Substitutions in an antibody Fv against a bacterial GIY-YIG domain-containing protein

The target, a GIY-YIG domain-containing protein: MDKHYVYIVKCKDDSLYTGYAKNVEQRVAKHNKGLGAKYTKVRRPVVLVYQEVYETKSEALKREYQIKQYSRNKKLALIKEG

The starting Fv, with the heavy and light chains each numbered sequentially: VH: QVQLQQPGTDLVKPGASVKLSCKASGYTSENVWMHWVKQRPGQGLEWIGNINLNTGGTNQNEKFKNKATLTVDKSSSTAYMHLSSLTSEDSAVYYCAIRLNGNVYWGQGTTLTVSS VL: DIVMTQSQKFMSTSVGDRVSVTCKASQNVLDEVAWYQQKPGQSPKALIYSATNRISGVPDRFTGSGSGTDFTLTISDVQSEDLTEYFCEQRFSPFSTFGGGTKLEIK

Predicted structure:
């Protein structure tokens, strides 16, 4: 069964980055190697602080887009409550 | 206010499966996580996983990935936990809980007994 | 997996005492620790979140402290209703883990 992750990492500067991955552990490792995203490359190290798992890519991508629109405070509430 | 309703007891035989329910009410948030926690008699608490009542997204403790499956009926705000291949080690109280607005709300727990 | 260790399973105390329940995380969890009280036959009750923040309605004799790996719940002026069990929980990782619990007993 394929797993589709929507995740949030906390960067060195305390900023939050939302992403999608099929393997969240491998993706976070790529971020910390500077091979992930431009945003996280200059803000390493990053730490995984939140994830959600979906059975389909479509569900996960829709959720990723939704979370990316959240304010910082709403993302922090999601992390604390999820 | 937030209320979580769980059946009080369930008795099942070894090898069977069971579906435990937790009905949530009394909140207006569209981003609510239902958490499931196991407690064997006289023992501590184990986090099983959670499910978003609005999106169906989950997280699950790897220890329980072959034991518990979390689902939700979004229209009734009812979360379900399906436990499979039951053994005596599954006999426990199972709680549902919601973390919301700086508070934590708990169901009263379902006591599951797995016995011949 | 992040292991939360409450090294003392039982602690003896008296009404009016000050007692500290400790919890150690197997790795840095920042301040993402909660504390719970559980009386026999009841659901857990949250006391503290984010290591130090008291939940509304919790008496101010309950104080949380610590960060990183070492966390403490301190109960000043212990009351008879406080002689029950306490658990820590980490919420840092994508899934929570609980400490094994500490039971406060009358001396």
């Amino acid at each position: 069964m394929d797993k589709h992750y929507v995740y949030i990492v906390k960067c060195k500067d305390d900023s939050l980055y939302t992403g999608y991955a099929k393997n969240v552990e491998q993706r976070v490792a790529k971020h910390n190697k500077g091979l992930g995203a431009k945003y996280t490359k200059v803000r390493r190290p990053v730490v995984l602080v939140y994830q959600e798992v979906y059975e389909t890519k479509s569900e996960a991508l829709k959720r990723e887009y939704q979370i990316k629109q959240y304010s910082r405070n709403k993302k922090l509430a999601l992390i604390k409550e999820g | 206010q937030v209320q979580l309703q769980q059946p009080g007891t369930d008795l099942v035989k070894p090898g069977a499966s069971v579906k435990l329910s937790c009905k949530a009410s009394g909140y207006t948030s569209e981003n609510v996580w239902m958490h499931w926690v196991k407690q064997r008699p006289g023992q501590g608490l184990e986090w099983i996983g959670n499910i978003n009542l609005n999106t169906g997204g989950t997280n699950q403790n790897e220890k329980f990935k072959n034991k518990a499956t979390l689902t939700v009926d979004k229209s009734s705000s009812t979360a379900y936990m399906h436990l499979s291949s039951l053994t005596s080690e599954d006999s426990a109280v199972y709680y549902c809980a919601i973390r919301l607005n700086g508070n934590v709300y708990w169901g009263q727990g379902t006591t599951l007994t797995v016995s011949s | 997996d992040i292991v939360m260790t409450q090294s003392q399973k039982f602690m003896s105390t008296s009404v009016g005492d000050r007692v500290s329940v400790t919890c150690k995380a197997s790795q840095n969890v920042l301040d993402e620790v909660a504390w719970y009280q559980q009386k026999p036959g009841q659901s857990p009750k949250a006391l503290i979140y984010s290591a130090t923040n008291r939940i509304s309605g919790v008496p101010d004799r309950f104080t949380g402290s610590g960060s990183g790996t070492d966390f403490t719940l301190t109960i000043s002026d212990v009351q008879s209703e406080d002689l029950t069990e306490y658990f820590c929980e980490q919420r840092f990782s994508p899934f929570s883990t609980f400490g094994g619990g500490t039971k406060l007993e009358i001396k």

Every structure and every effect on binding described here is a computed prediction, not a measurement.

1. The first candidate introduces light R91K into the starting Fv, which serves as the template, the best design so far. Computed binding is essentially unchanged. Light Arg91, in CDR-L3, only grazes target Lys80, whereas the lysine rests against that residue and forms a hydrogen bond to the backbone of target Ile79. The closer contact brings no clear benefit, and the template stays the same.

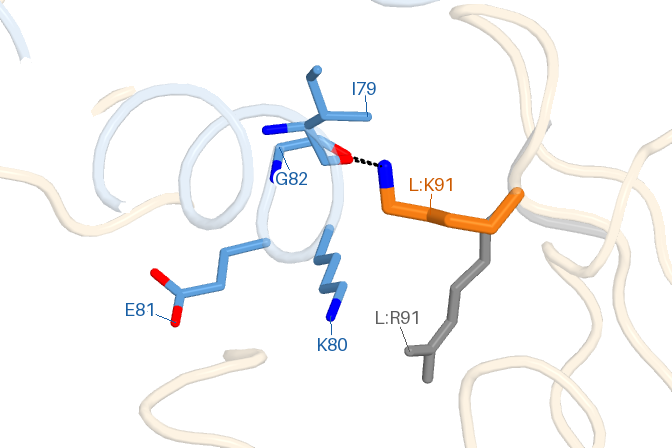
Light R91K beside target Ile79, Lys80, Glu81 and Gly82, with the old side chain in gray, the new one in orange and the target's residues in blue. Only one of the repeated predictions is pictured each time, with dashes for its possible hydrogen bonds; the text goes by what most predictions agree on, which may be fewer bonds.

2. With heavy R99D, the candidate is predicted to bind far more weakly. In the template, heavy Arg99 of CDR-H3 lies against target Glu81 and hydrogen-bonds to the backbone of Gly82, the last residue of the target sequence. With aspartate, no reliable binding pose emerges. The substitution puts a short, negative side chain beside an acidic residue, so repulsion and lost reach are plausible causes. Arginine stays for now.

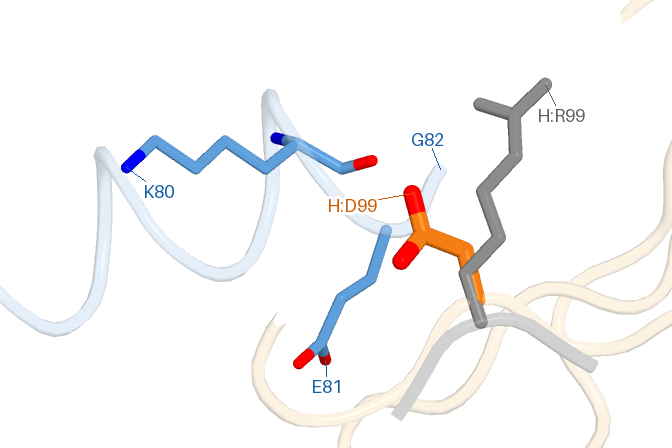
Heavy R99D overlaid on the template's pose, near target Lys80, Glu81 and Gly82.

3. Heavy N31D + light L30E outperforms the template in silico by a wide margin. In CDR-H1, heavy Asn31 offers a hydrogen bond to target Arg63. Aspartate forms a salt bridge there, and also hydrogen-bonds to target Tyr70 and contacts Leu78. In CDR-L1, light Leu30 hardly reaches target Lys10, while glutamate lies against it and pairs with its charge, despite coming close to the like-charged target Asp14.

Elsewhere, light Glu32 gains a salt bridge with target Lys80, light Phe92 and Pro94 reach target Val49, and heavy Asn59 loses its hydrogen bond to the backbone of target Gln51. Matching acidic side chains to basic target residues probably explains the gain, though the share of each substitution is unknown. Both are carried forward in the new template.

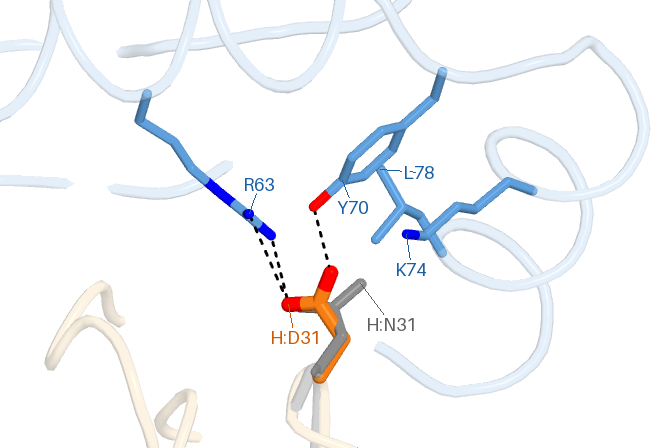
Heavy N31D with target Arg63, Tyr70, Lys74 and Leu78.

4. The next candidate combines heavy G57P + heavy L100F + light E30P, and computed binding goes down sharply. Heavy Gly57 in CDR-H2 skims target Val53 and Tyr54, heavy Leu100 in CDR-H3 skims target Glu81, and light Glu30 holds the salt bridge to target Lys10. The candidate cannot be placed on the target with confidence. Proline cannot replace the glutamate's charge, and either new proline could distort its loop, but the added bulk of phenylalanine may also matter. None of these is kept.

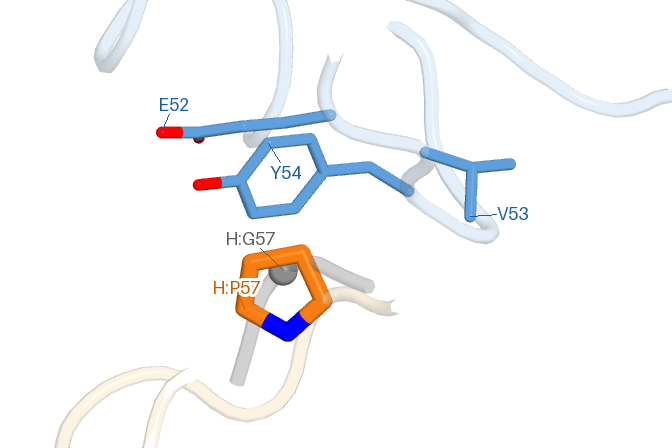
Heavy G57P next to target Glu52, Val53 and Tyr54.

5. Heavy T55S + light S50A is predicted to bind much worse. Heavy Thr55, in CDR-H2, hydrogen-bonds to target Tyr54 and sits against both that ring and target Arg63. Serine preserves the interactions with Tyr54 but, lacking the methyl group, loses Arg63. Light Ser50, in CDR-L2, brushes target Lys80, while alanine makes no lasting contact. The salt bridge from light Glu32 to target Lys80 also disappears. These small losses on both chains may add up, and they show that a conservative change can still be costly. The template is retained.

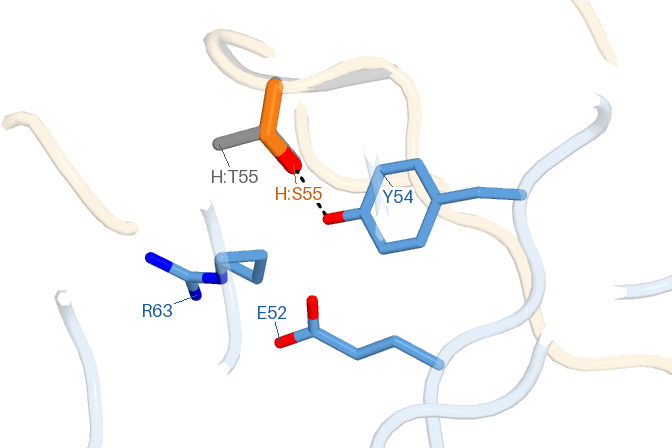
Heavy T55S with target Glu52, Tyr54 and Arg63.

6. Heavy D31F + light F92L + light P94G underperforms heavily in silico. Heavy Asp31 is the partner of target Arg63 and Tyr70. In CDR-L3, light Phe92 covers target Val47 and Val49, and light Pro94 lies along the target strand from Leu48 to Gln51. No dependable pose is found for the candidate. It removes a charge pair, shrinks a hydrophobic side chain and trades a rigid residue for a flexible one, any of which could contribute. It is set aside.

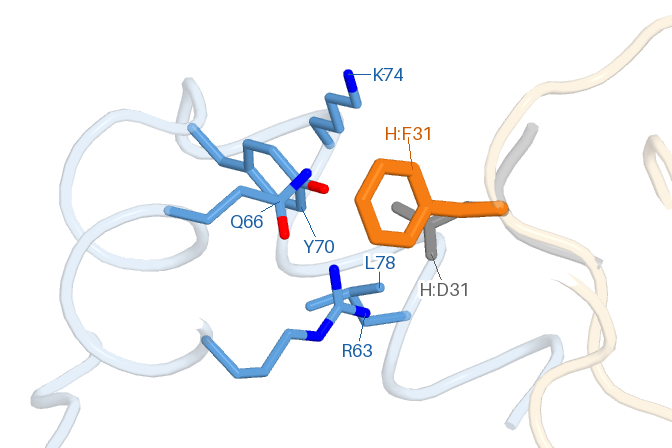
Heavy D31F overlaid on the template's pose, among target Arg63, Gln66, Tyr70, Lys74 and Leu78.

7. For heavy H35K + heavy N59G, computed binding drops steeply. Heavy His35, in CDR-H1, hydrogen-bonds to the backbone of target Glu81 and lies against Gly82. Heavy Asn59, in CDR-H2, contacts target Gln51 and hydrogen-bonds to it. The candidate's placement is too uncertain to read new contacts. A flexible lysine may not reproduce the geometry of the histidine ring, and glycine has no side chain to offer Gln51. Neither substitution goes forward.

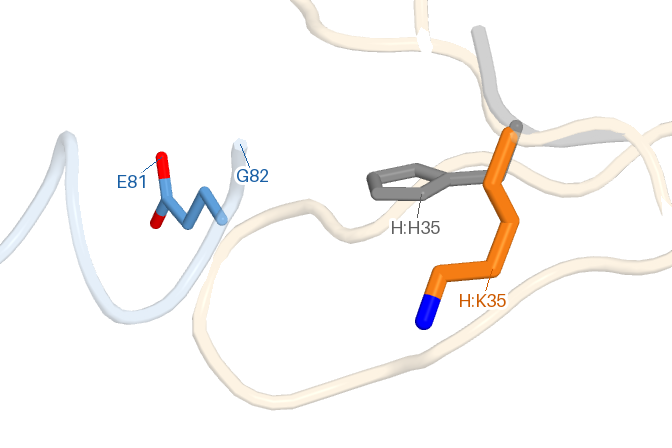
Heavy H35K overlaid on the template's pose, beside target Glu81 and Gly82.

8. Heavy R99K gives a candidate that is predicted to bind more tightly. Lysine lies against target Glu81 as arginine does, but lacks the hydrogen bond to the backbone of target Gly82. Light Pro94 also loses touch with target Gln51. Since contacts are only lost, they do not explain the improvement. Together with the aspartate of candidate 2, the result suggests that this position suits a positive charge, perhaps best on a slimmer side chain. This candidate becomes the template.

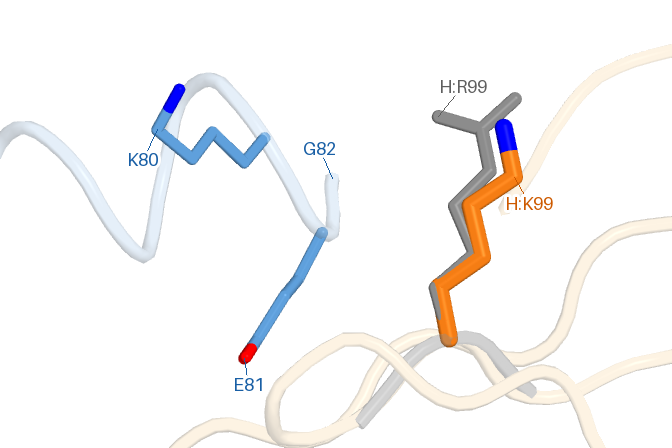
Heavy R99K near target Lys80, Glu81 and Gly82.

9. Heavy G57W + heavy T58W is predicted to bind far worse. In the template, heavy Gly57 passes lightly over target Val53 and Tyr54, and heavy Thr58 makes a backbone-to-backbone hydrogen bond with Val53. The candidate adopts a different pose, in which heavy Trp57 lies on target Leu48, Val49, Tyr50 and Gln51, while heavy Trp58 scarcely meets Val53. The large rings probably do not fit where the loop runs beside the target strand, and their new contacts do not compensate. The template stands.

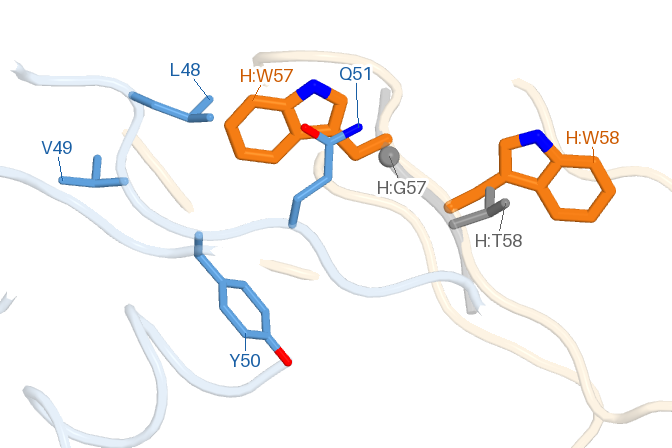
Heavy G57W + heavy T58W with target Leu48, Val49, Tyr50 and Gln51, the template superimposed on the candidate's pose.

10. With heavy G56L + heavy G57L, computed binding falls a long way. Both CDR-H2 glycines make only glancing contact with target Tyr54, and heavy Gly57 also with target Val53. The leucine version yields no trustworthy pose. Light contact need not mean there is room to fill: glycine permits close approach and backbone angles that other residues disfavor, and this loop may need either property. The glycines remain.

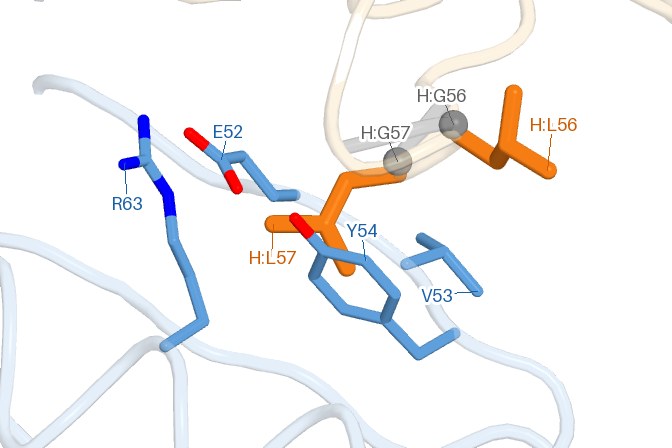
Heavy G56L + heavy G57L overlaid on the template's pose, near target Glu52, Val53, Tyr54 and Arg63.

11. Light P94I underperforms the template in silico. Light Pro94 rests on target Leu48, Val49 and Tyr50, and isoleucine extends that contact to Gln51. Its neighbor, light Phe92, loses target Val47, while light Glu30 is no longer close to target Asp14. Heavy Trp33 exchanges target Leu78 for Glu52, and heavy Asn59 regains its hydrogen bond to the backbone of target Gln51. With such mixed changes the cause is unclear, but proline may hold CDR-L3 in a shape that seats the whole Fv better. Proline is kept.

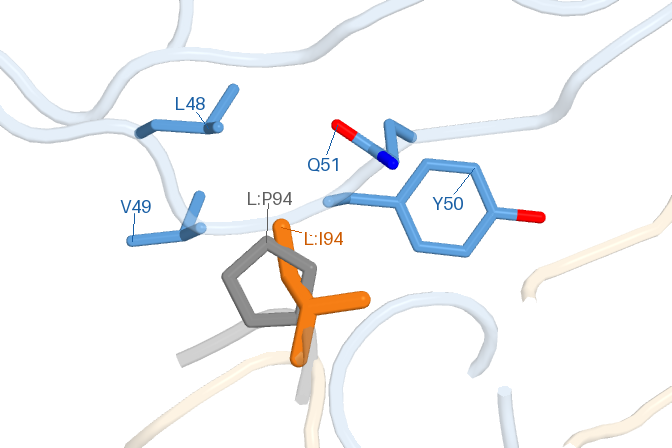
Light P94I along target Leu48, Val49, Tyr50 and Gln51.

12. The combination heavy D31V + light S50I + light F92R is predicted to bind much more weakly, and no convincing pose is obtained. Valine can supply neither the salt bridge from heavy Asp31 to target Arg63 nor the hydrogen bond to target Tyr70. Isoleucine adds bulk where light Ser50 just reaches target Lys80, and arginine brings a charge to where light Phe92 covers target Val47 and Val49. Each is a plausible mismatch, and the template is unchanged.

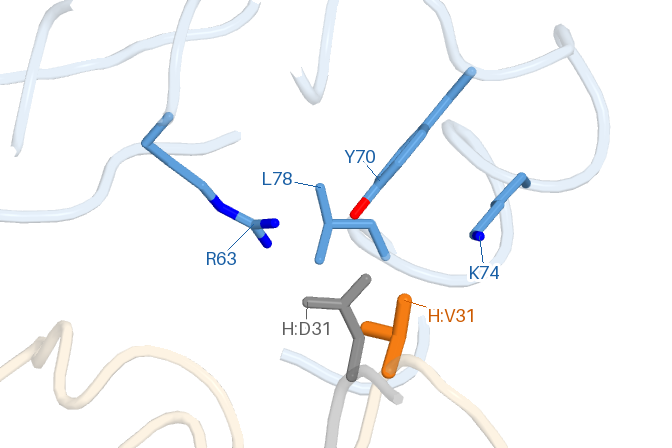
Heavy D31V with target Arg63, Tyr70, Lys74 and Leu78.

13. Heavy D31N + heavy K99R + heavy L100V sends computed binding far down. Heavy Asn31 still touches target Leu78, but has only a hydrogen bond to Arg63 in place of the salt bridge, and no bond to Tyr70. Heavy Arg99 lies against target Glu81 as lysine does, and heavy Val100 is as marginal there as leucine. Heavy Trp33 again shifts from target Leu78 to Glu52, and heavy Asn59 recovers its bond to the backbone of target Gln51. The result agrees with a preference for heavy Asp31 and Lys99, although it does not separate their effects from that of the valine. The candidate is dropped.

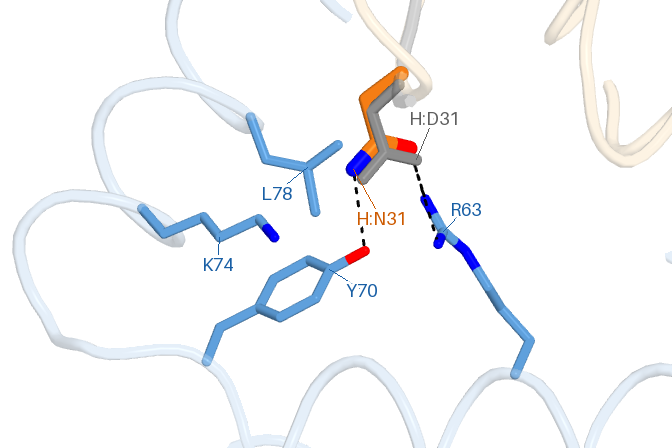
Heavy D31N with target Arg63, Tyr70, Lys74 and Leu78.

14. Heavy G57P + heavy N59S + light F92Y falls far short of the template in silico and has no well-defined pose. Proline restricts the backbone at heavy Gly57, beside target Val53 and Tyr54. Serine may be too short to reach target Gln51 as heavy Asn59 does, and tyrosine adds a hydroxyl where light Phe92 meets target Val47 and Val49. Every candidate that replaces heavy Gly57 has fared poorly, but always with other changes, so its role remains an inference. Nothing is carried forward.

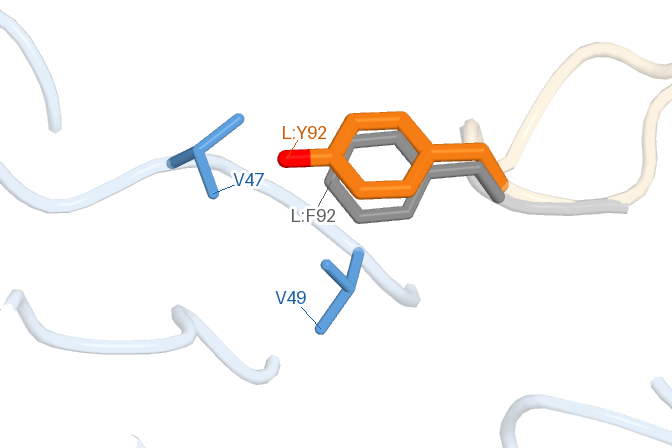
Light F92Y overlaid on the template's pose, beside target Val47 and Val49.

15. With heavy W33H + light D31N + light R91K, computed binding goes up. In CDR-H1, heavy His33 preserves the tryptophan's hydrogen bond to target Tyr50 and its contacts with Tyr50, Glu81 and Gly82, but gives up Leu78. Light residue 31, in CDR-L1, has no persistent target contact before or after. Light Arg91 only brushes target Ile79 and Lys80, whereas lysine hydrogen-bonds to the backbone of Ile79 and Gly82. Meanwhile, light Phe92 loses target Val49, and heavy Asp31 comes near the like-charged target Glu52.

The smaller ring and the lysine may together fit the end of the target chain better. However, light R91K alone makes no clear difference in candidate 1, and no single substitution can be credited. All three enter the new template.

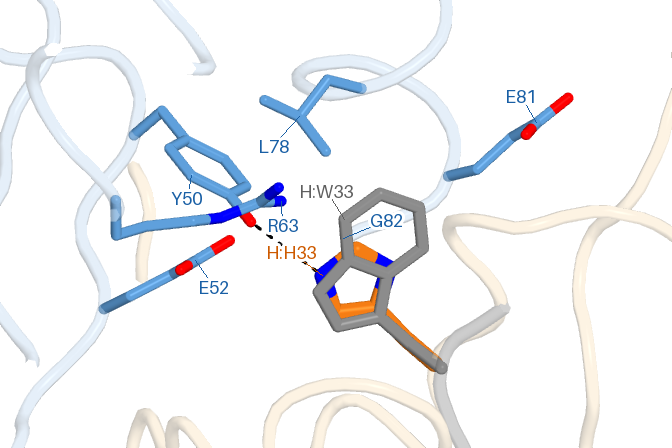
Heavy W33H among target Tyr50, Glu52, Arg63, Leu78, Glu81 and Gly82.

16. Light E32Q + light F92L is predicted to bind about as well as the template. Glutamine gives up the salt bridge from light Glu32 to target Lys80 and only grazes that residue. Light Phe92 rests on target Val47, while leucine makes faint contact with target Lys10, Leu48 and Val49. Light Pro94 regains target Gln51. Neither the salt bridge nor the aromatic ring appears essential here, which cautions against blaming their loss alone for candidates 5 and 6. With no gain, the template is retained.

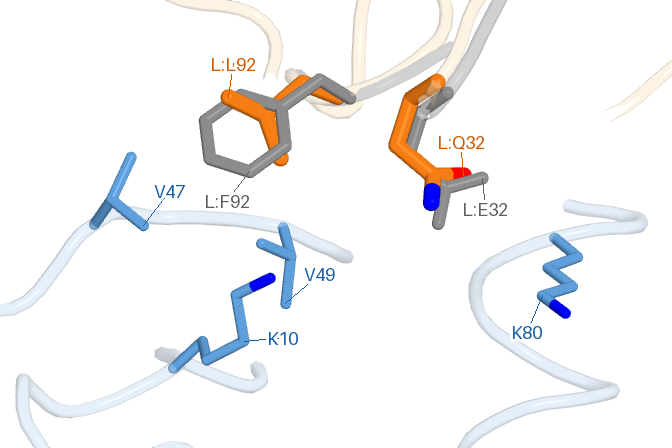
Light E32Q + light F92L with target Lys10, Val47, Val49 and Lys80.

17. Heavy N50D + heavy N52T + heavy T58A, all in CDR-H2, is predicted to bind very much worse. In the template, heavy Asn50 hydrogen-bonds to the backbone of target Gly82, heavy Asn52 lightly touches target Glu52 and Arg63, and heavy Thr58 pairs its backbone with that of target Val53. The candidate has no credible pose. Aspartate removes a hydrogen-bond donor and brings negative charge toward the target's acidic tail, while the other changes could alter the loop's shape. The template carries on unchanged.

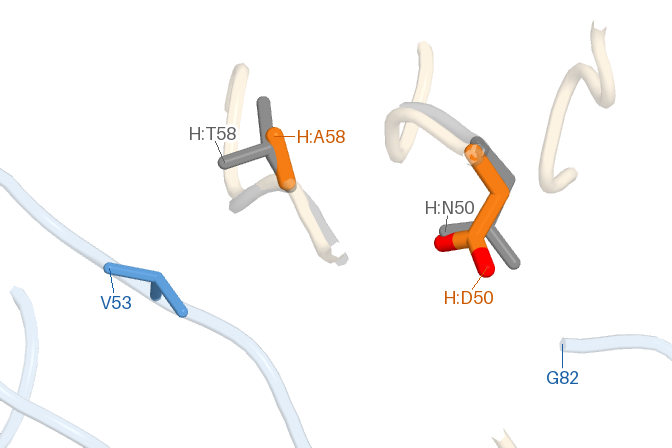
Heavy N50D + heavy T58A overlaid on the template's pose, near target Val53 and Gly82.

18. Heavy N50D + heavy G57L strongly underperforms in silico, and its pose is likewise unresolved. Aspartate again replaces the amide that bonds to target Gly82, and leucine may crowd the loop beside target Val53 and Tyr54. Each substitution also appears in another poorly performing combination, but neither is tested alone, so either or both may be responsible. Both are discarded.

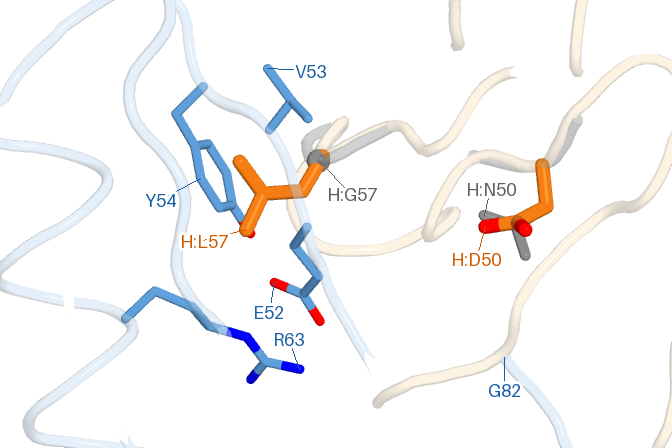
Heavy N50D + heavy G57L overlaid on the template's pose, with target Glu52, Val53, Tyr54, Arg63 and Gly82.

The best design overall is candidate 15, which carries heavy N31D + W33H + R99K and light L30E + D31N + R91K. It is predicted to bind far better than the starting Fv, and its interface is modelled with confidence.

Its sequence is: VH: QVQLQQPGTDLVKPGASVKLSCKASGYTSEDVHMHWVKQRPGQGLEWIGNINLNTGGTNQNEKFKNKATLTVDKSSSTAYMHLSSLTSEDSAVYYCAIKLNGNVYWGQGTTLTVSS VL: DIVMTQSQKFMSTSVGDRVSVTCKASQNVENEVAWYQQKPGQSPKALIYSATNRISGVPDRFTGSGSGTDFTLTISDVQSEDLTEYFCEQKFSPFSTFGGGTKLEIK

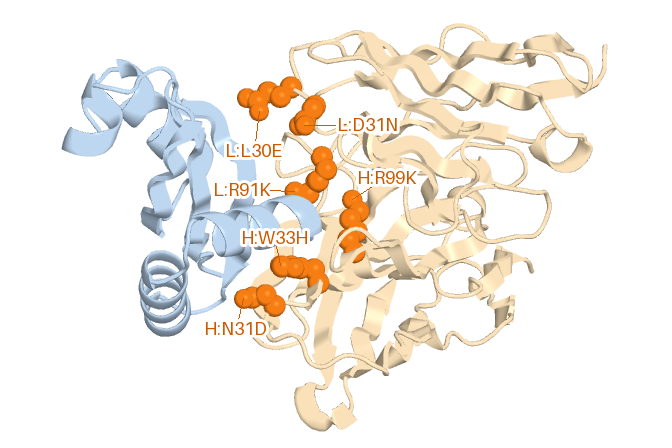
The whole final complex, with the target in pale blue, the Fv in pale orange and the side chains that differ from the start as orange spheres.

Against this target, the predictions favor acidic side chains facing its basic residues. Heavy Asp31 pairs with target Arg63 and also bonds to Tyr70, light Glu30 pairs with target Lys10, and the unchanged heavy Glu30 pairs with target Lys74. Light Glu32 pairs with target Lys80, though that interaction appears dispensable.

At the target's tail, from Ile79 to Gly82, the predictions favor hydrogen-bond donors and positive charge. Heavy His35, heavy Asn50 and light Lys91 bond to the target's backbone, and the backbone of heavy Asn101 bonds to target Glu81. Heavy His33 lies against this tail while bonding to target Tyr50. At heavy position 99, beside target Glu81, lysine is preferred to arginine, and aspartate is strongly disfavored.

Along the target strand from Val47 to Tyr54, the favored design keeps light Pro94, a hydrophobic residue at light position 92, heavy Asn59 at target Gln51, heavy Thr55 at target Tyr54, and the backbone pairing of heavy Thr58 with target Val53. The changes to avoid, judged mostly from combined substitutions, are removing the charge at heavy position 31, adding negative charge near the target's tail, and putting bulky or rigid residues in place of heavy Gly56 and Gly57.